# A nanobody against a phosphate ABC transporter substrate-binding protein

The surface covered by this nanobody lay near the target's C-terminus, where a short helix led through an acidic loop into a strand. The target was the phosphate ABC transporter substrate-binding protein of a Gammaproteobacteria bacterium. Every structure and binding effect described here was computed, not measured.

Target sequence: MKKLRRNIVLMLGLWLGSISVQAGTVVVVNASNTAEISTSDIRNIFLAKTKTFSNGDPVIPVNKPIDDSVRSLFEQNILNKSAAQLKSYWSKLVFTGKAVPPRESETDEDVLKAIRKDPRAIGYIDEANLDETVRVAISF

Starting nanobody: QVQLVETGGGLVQPGGSLRLSCTASGFTFADNKMTWYRQAPGKQRELVAVILPDSDHKNYTDSVRGRFTISRDNTKNMVYLQMNSLKPEDTAVYYCNVGKSSSWGQGTQVTVSS

Predicted structure:
């Protein structure tokens, strides 16, 4: 029920959330990074399926902590996996020695610091904390 | 109460230009970061550009960087988006907003079609 025609009538609307929009999350990289970066590239990078940006430069993904709400949005919208699916995914890779999960930075400012410092870094933050010091690859 | 009114949209051909304007009220405009968003049919609203209170510090998503310019006039409580070299994928309703406000304007439709 996206339009409200019926609501005029006195329904106590449940307008819920759809609102809008909350999910103002951006994927960020170092300002000097010129590689083309698609959603598919980001997904493959954070699942350790690729170790470079599209131009061949090395990549270091930076996660937020596992309980962080911005991380949950990233996992749902970009990785398309639940927390349980990701736990199983990484447990298998770690157990077989194939890969380890990306390292974590605690806050959006810590992510931004890592991104500014290292041309290889890629991370994600709440857009409310976005400033001009990093390149925005995509938003979601 | 936050109020935002977007204007300046229209139908243009690829390669064309438009300038959007946003008039804001109900908050201390000069103290707040302002953001332009867009929402294409069937997609989530996405960030386009942001400008900090000082008017000098700006950021853009990759898909518009180099083509769009955000600016603001703190004396008139207005934020602008100059859109050049428009492409069909820029077709969307454009919105401005402040912070994480849940109050949205009606937006202004931009349609880029040959």
């Amino acid at each position: 029920m996206k339009k409200l025609r019926r609501n005029i009538v006195l329904m106590l609307g449940l307008w819920l959330g759809s609102i809008s929009v909350q999910a103002g999350t951006v994927v960020v990289v170092n300002a000097s990074n010129t590689a083309e970066i698609s959603t598919s590239d980001i997904r493959n990078i954070f699942l350790a399926k690729t170790k470079t940006f599209s131009n061949g430069d090395p990549v270091i993904p930076v996660n937020k902590p596992i309980d962080d709400s911005v991380r949950s949005l990233f996992e749902q919208n970009i990785l398309n996996k639940s927390a349980a699916q990701l736990k199983s995914y990484w447990s298998k890779l770690v157990f077989t020695g194939k890969a380890v999960p990306p390292r974590e930075s605690e806050t959006d400012e810590d992510v931004l610091k890592a991104i500014r410092k290292d041309p290889r870094a890629i991370g994600y933050i709440d857009e409310a904390n976005l400033d001009e010091t990093v390149r925005v690859a995509i938003s979601f | 109460q936050v109020q935002l009114v977007e204007t300046g949209g229209g139908l243009v051909q690829p390669g064309g230009s438009l300038r959007l304007s946003c008039t804001a009220s109900g908050f201390t405009f000069a103290d707040n970061k302002m953001t332009w968003y867009r929402q294409a049919p069937g997609k989530q609203r996405e960030l386009v550009a942001v400008i900090l209170p000082d008017s000098d510090h700006k950021n853009y998503t990759d898909s518009v960087r180099g083509r769009f310019t955000i600016s603001r006039d703190n004396t008139k409580n207005m934020v602008y988006l100059q859109m050049n070299s428009l492409k069909p994928e820029d077709t969307a309703v454009y919105y401005c907003n402040v912070g994480k406000s849940s109050s949205w304007g009606q937006g202004t439709q931009v349609t880029v079609s040959s």

Residues are numbered sequentially along each chain, not by an antibody scheme.

At the start, binder K33 hydrogen-bonded to the backbone of target E127, A128 and L130, and binder N59 to that of D131 and V134. Binder H57 lay against target E132, while binder K100 formed a salt bridge with target D126. From the nanobody's framework, Y37 and L47 met target E127, and D62 engaged the target's strand.

## K58->D/G99->I

Computed binding went up with K58->D/G99->I. In CDR3, G99 had made no lasting contact, whereas isoleucine rested against target E127 and A128. Position 58 in CDR2 only grazed target E132 before and after, and binder K33 lost its bond to the E127 backbone. Added nonpolar contact with the helix may have helped, although the substitutions were not tested separately. Both were carried forward.

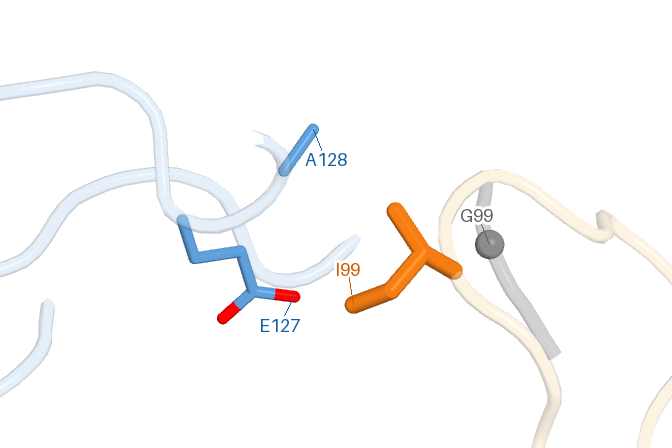
G99->I beside target E127 and A128, with the old residue in gray, the new side chain in orange and target residues in blue. The close-ups each come from a single predicted structure, whose polar contacts are dashed; the discussion ignores those that don't recur across predictions.

## N59->F

N59->F sent computed binding sharply down from the best design so far. Asparagine had bonded to the backbone of target D131 and V134 and leaned on E132; the variant could not be placed reliably. A phenyl ring cannot supply those hydrogen bonds, which probably mattered.

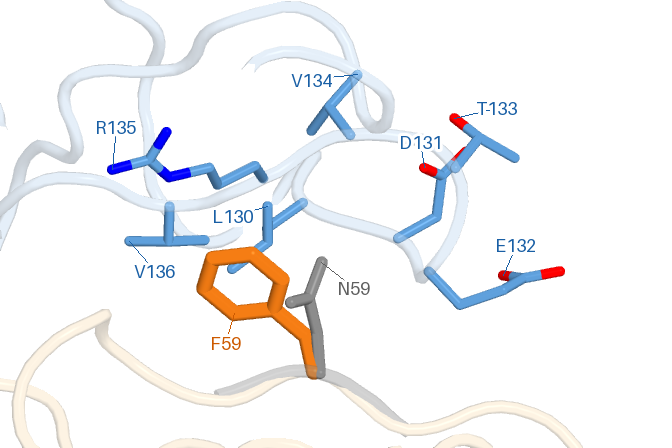
N59->F laid onto the earlier pose, near target L130 through V136.

## V50->T/L52->P

With V50->T/L52->P, computed binding fell steeply. Binder V50 had contacted target L130, and L52 had brushed D131 and E132, but the variant's position was uncertain. Threonine may have suited the nonpolar L130 poorly, or proline may have distorted CDR2.

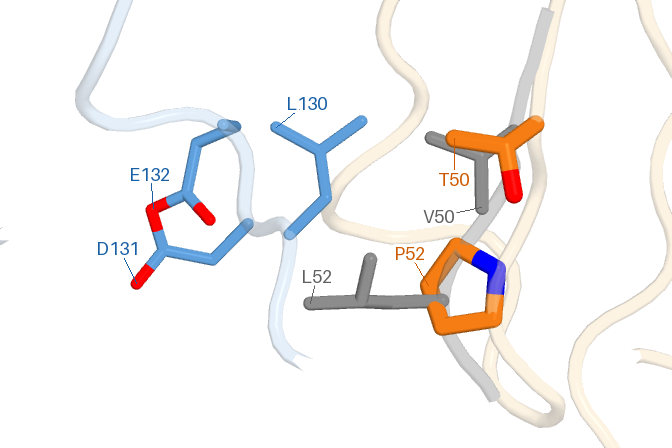
V50->T/L52->P with target L130, D131 and E132.

## S102->T

S102->T left computed binding about level and was not kept. Neither small hydroxyl side chain made a persistent target contact from this CDR3 position.

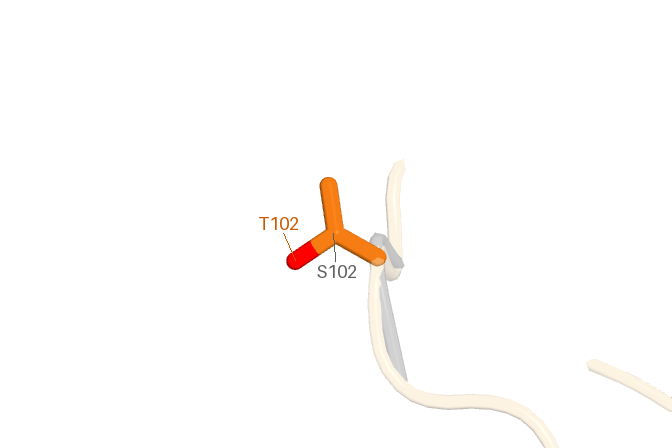
S102->T, with the old binder laid onto the new pose and no target residue close enough to draw.

## L52->I

After L52->I, computed binding was essentially unchanged. Isoleucine skimmed target L130 as well as D131 and E132, while binder V50 lost its contact with L130. Rebranching a side chain of the same size apparently offered no net gain, and leucine stayed.

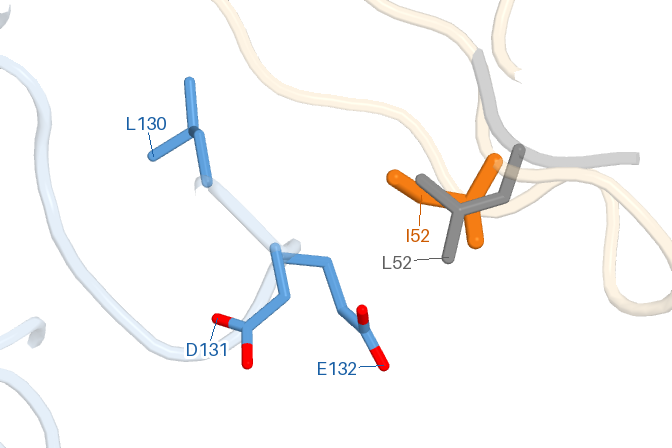
L52->I near target L130, D131 and E132, with the old binder laid onto the new pose.

## K100->R/S102->Y

The pair K100->R/S102->Y drove computed binding far down. Arginine preserved the salt bridge to target D126, and tyrosine gained a contact with target V21. These contacts did not explain the loss, and neither substitution could be blamed alone.

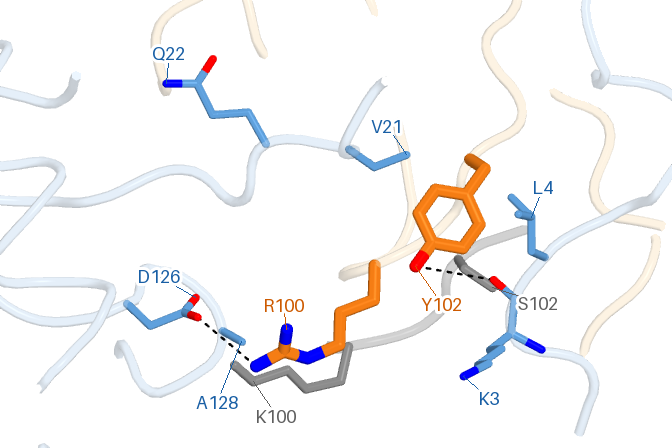
K100->R/S102->Y among target residues including V21, Q22, D126 and A128.

## H57->L/N59->D

H57->L/N59->D produced a large drop in computed binding. The original residues had both contacted target E132, with N59 also bonding to the loop backbone; the variant had no dependable placement. Aspartate resembles asparagine in shape, but it lacks the amide hydrogen-bond donor and would bring negative charge to an acidic loop. That was a plausible cause, though leucine could have contributed.

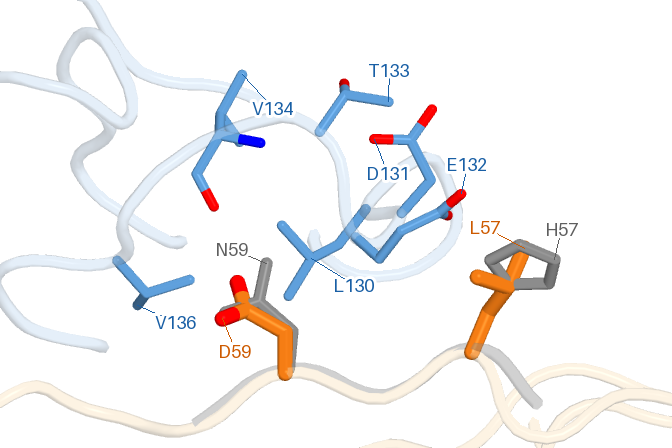
H57->L/N59->D laid onto the earlier pose, near target L130 through V134 and V136.

## D58->I

On making D58->I, computed binding went down a long way. Both residues made only glancing contact with target E132, so the interface offered no explanation. Since lysine and aspartate had both been workable here, the nanobody may have needed a polar residue for the shape of CDR2.

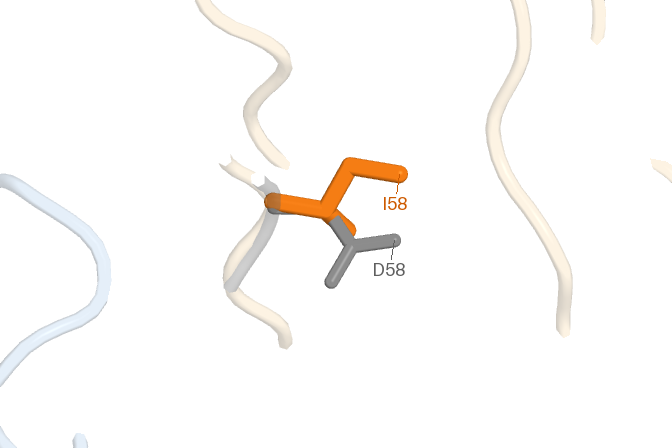
D58->I, with no target residue close enough to draw.

## H57->K

H57->K raised computed binding. Lysine lay against target E132 as histidine had, and added a salt bridge to it. Histidine is mostly uncharged at neutral pH, so a full positive charge probably suited the acidic loop better. Elsewhere, binder L52 settled against target D131, and binder K100 lost its salt bridge with target D126. This variant became the best design so far.

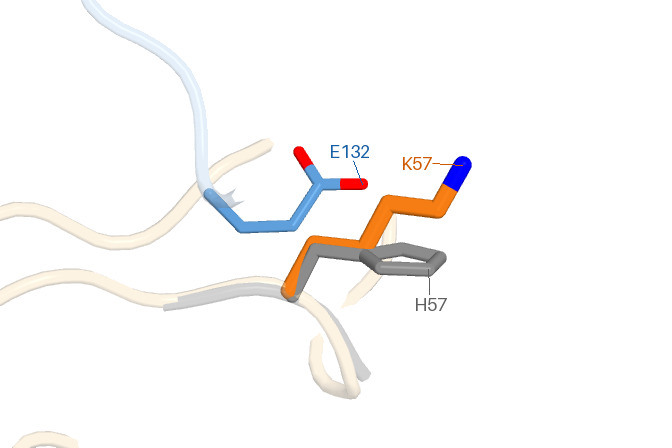
H57->K beside target E132.

## S102->F

With S102->F, computed binding went down. In the best design so far, S102 had come to rest against target V21; phenylalanine met Q22 instead. Binder K100 regained its salt bridge to target D126, so the contacts gave no clear reason for the decline.

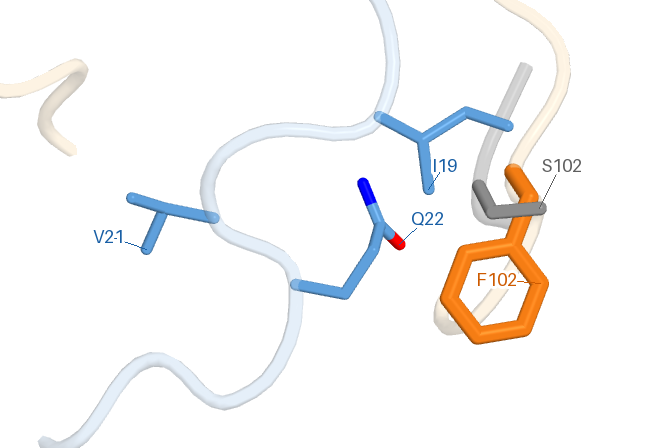
S102->F near target I19, V21 and Q22.

## D31->E/S55->P

D31->E/S55->P lowered computed binding greatly. Neither D31 in CDR1 nor S55 in CDR2 had touched the target consistently, yet the modelled complex became unreliable. Proline might have bent the loop carrying K57 and N59, but the contacts could not establish a cause.

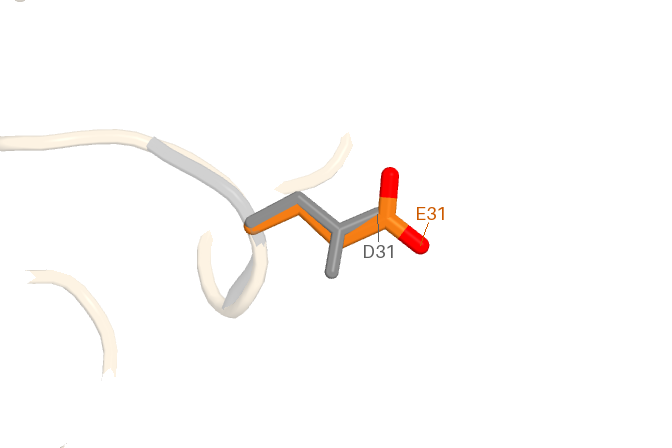
D31->E laid onto the earlier pose, with no target residue close enough to draw.

## N59->Q

Following N59->Q, computed binding plunged. The variant gave no trustworthy arrangement in which to look for asparagine's bonds to target D131 and V134. Glutamine carries the same amide one carbon farther out, which suggested that reach mattered as well as chemistry.

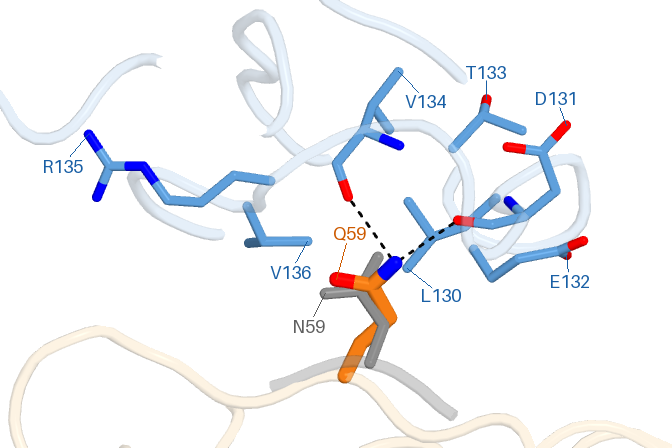
N59->Q with target L130 through V136.

## L52->F

L52->F moved computed binding up. Leucine had rested on target D131 alone, whereas phenylalanine spread across L130, D131 and E132, although binder V50 lost its contact with L130. The broad, flat ring probably covered a stretch of loop that isoleucine had only skimmed. The substitution joined the best design so far.

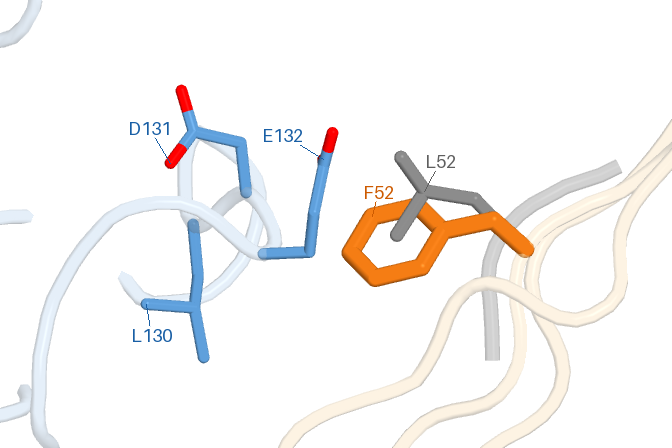
L52->F with target L130, D131 and E132.

## I99->K

I99->K brought computed binding down. Isoleucine's contacts with target E127 and A128 disappeared, and lysine found no stable partner despite the nearby glutamate. As the comparison with glycine had hinted, this position seemed to benefit from a nonpolar side chain against the helix.

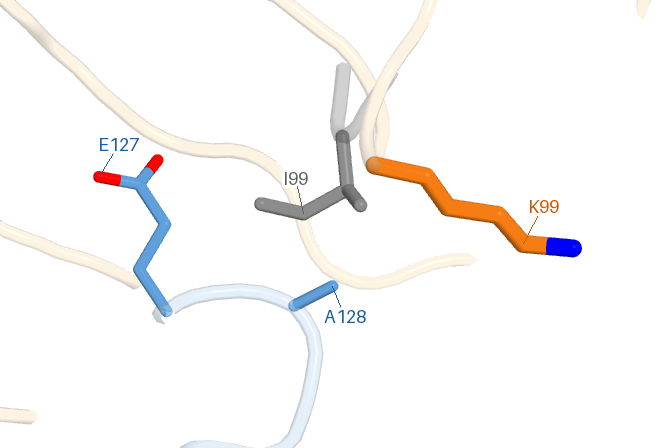
I99->K near target E127 and A128.

## N59->L

For N59->L, the fall in computed binding was large. Leucine touched target L130 and E132 but could not replace the hydrogen bonds to D131 and V134. Binder T61 lost contact with target V136, while binder R65 bonded to the V136 backbone and approached the like-charged target R135. Together with the phenylalanine, aspartate and glutamine variants, this pointed to a need for a precisely placed amide.

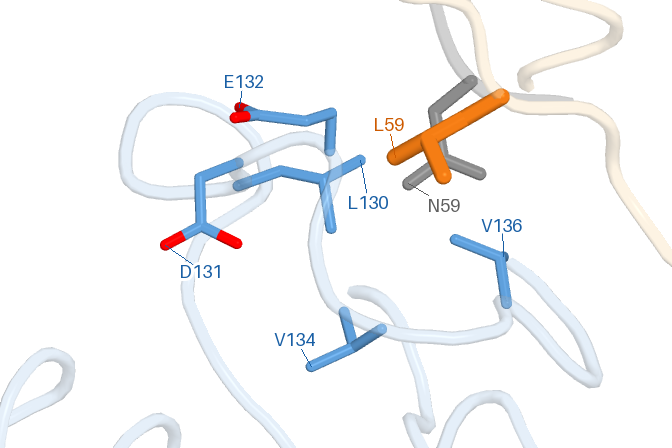
N59->L with target L130, D131, E132, V134 and V136.

## T35->K

With T35->K, computed binding declined. Threonine in CDR1 had held no regular target contact; lysine formed a salt bridge with target E127, but binder I99 lost its contact with that residue. The new charge pair may not have repaid the disturbance, or the cost of taking lysine out of water.

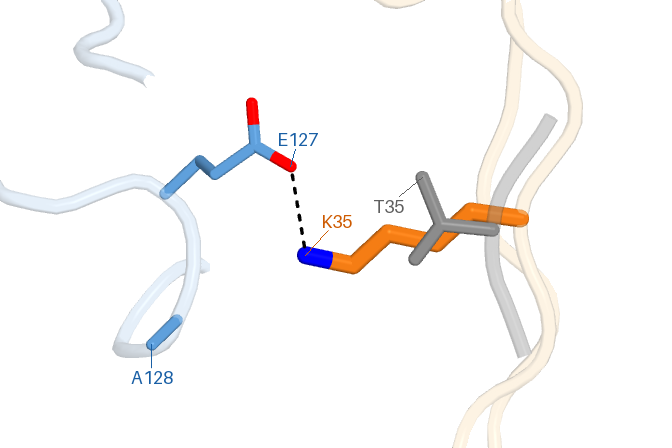
T35->K beside target E127 and A128.

## The final design

The best design overall carried L52->F/H57->K/K58->D/G99->I. Its computed binding was far above that of the starting nanobody, and its interface was predicted with confidence.

Final nanobody: QVQLVETGGGLVQPGGSLRLSCTASGFTFADNKMTWYRQAPGKQRELVAVIFPDSDKDNYTDSVRGRFTISRDNTKNMVYLQMNSLKPEDTAVYYCNVIKSSSWGQGTQVTVSS

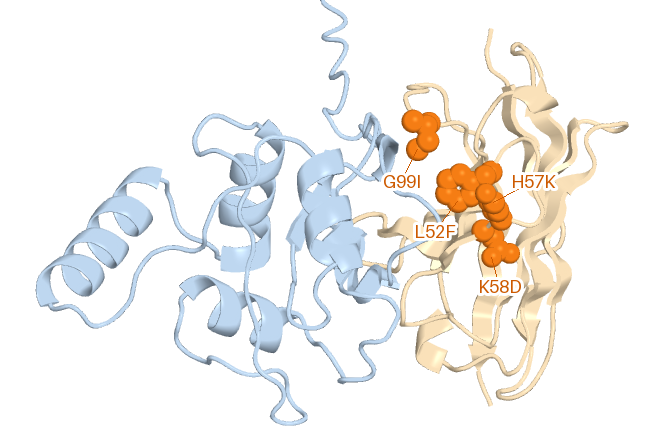
The final complex, with the target in pale blue, the binder in pale orange and side chains that differ from the start as orange spheres.

## What this target wants from a binder

At the target's acidic loop, the predictions favored three features in CDR2: asparagine at 59 to bond to the backbone, a positive side chain at 57 to pair with E132, and an aromatic ring at 52 across L130 through E132. Against the target's helix, they favored nonpolar isoleucine at binder position 99.

Other contacts came from binder positions that were never varied. K33 bonded to the backbone of target A128 and L130, Y37 to target E127, and the L47 backbone to target S139. Binder T61 and D62 met target V136, with D62 also pairing with R135.

The predictions argued against replacing binder N59, putting isoleucine at 58, or putting phenylalanine at 102. Prolines in CDR2 also looked risky, though they appeared only in paired substitutions. Above all, an acidic surface did not reward positive charge everywhere: lysine raised computed binding at 57, where it kept an existing contact and added a salt bridge, but lowered it at 35 and 99, where it cost contact with the helix.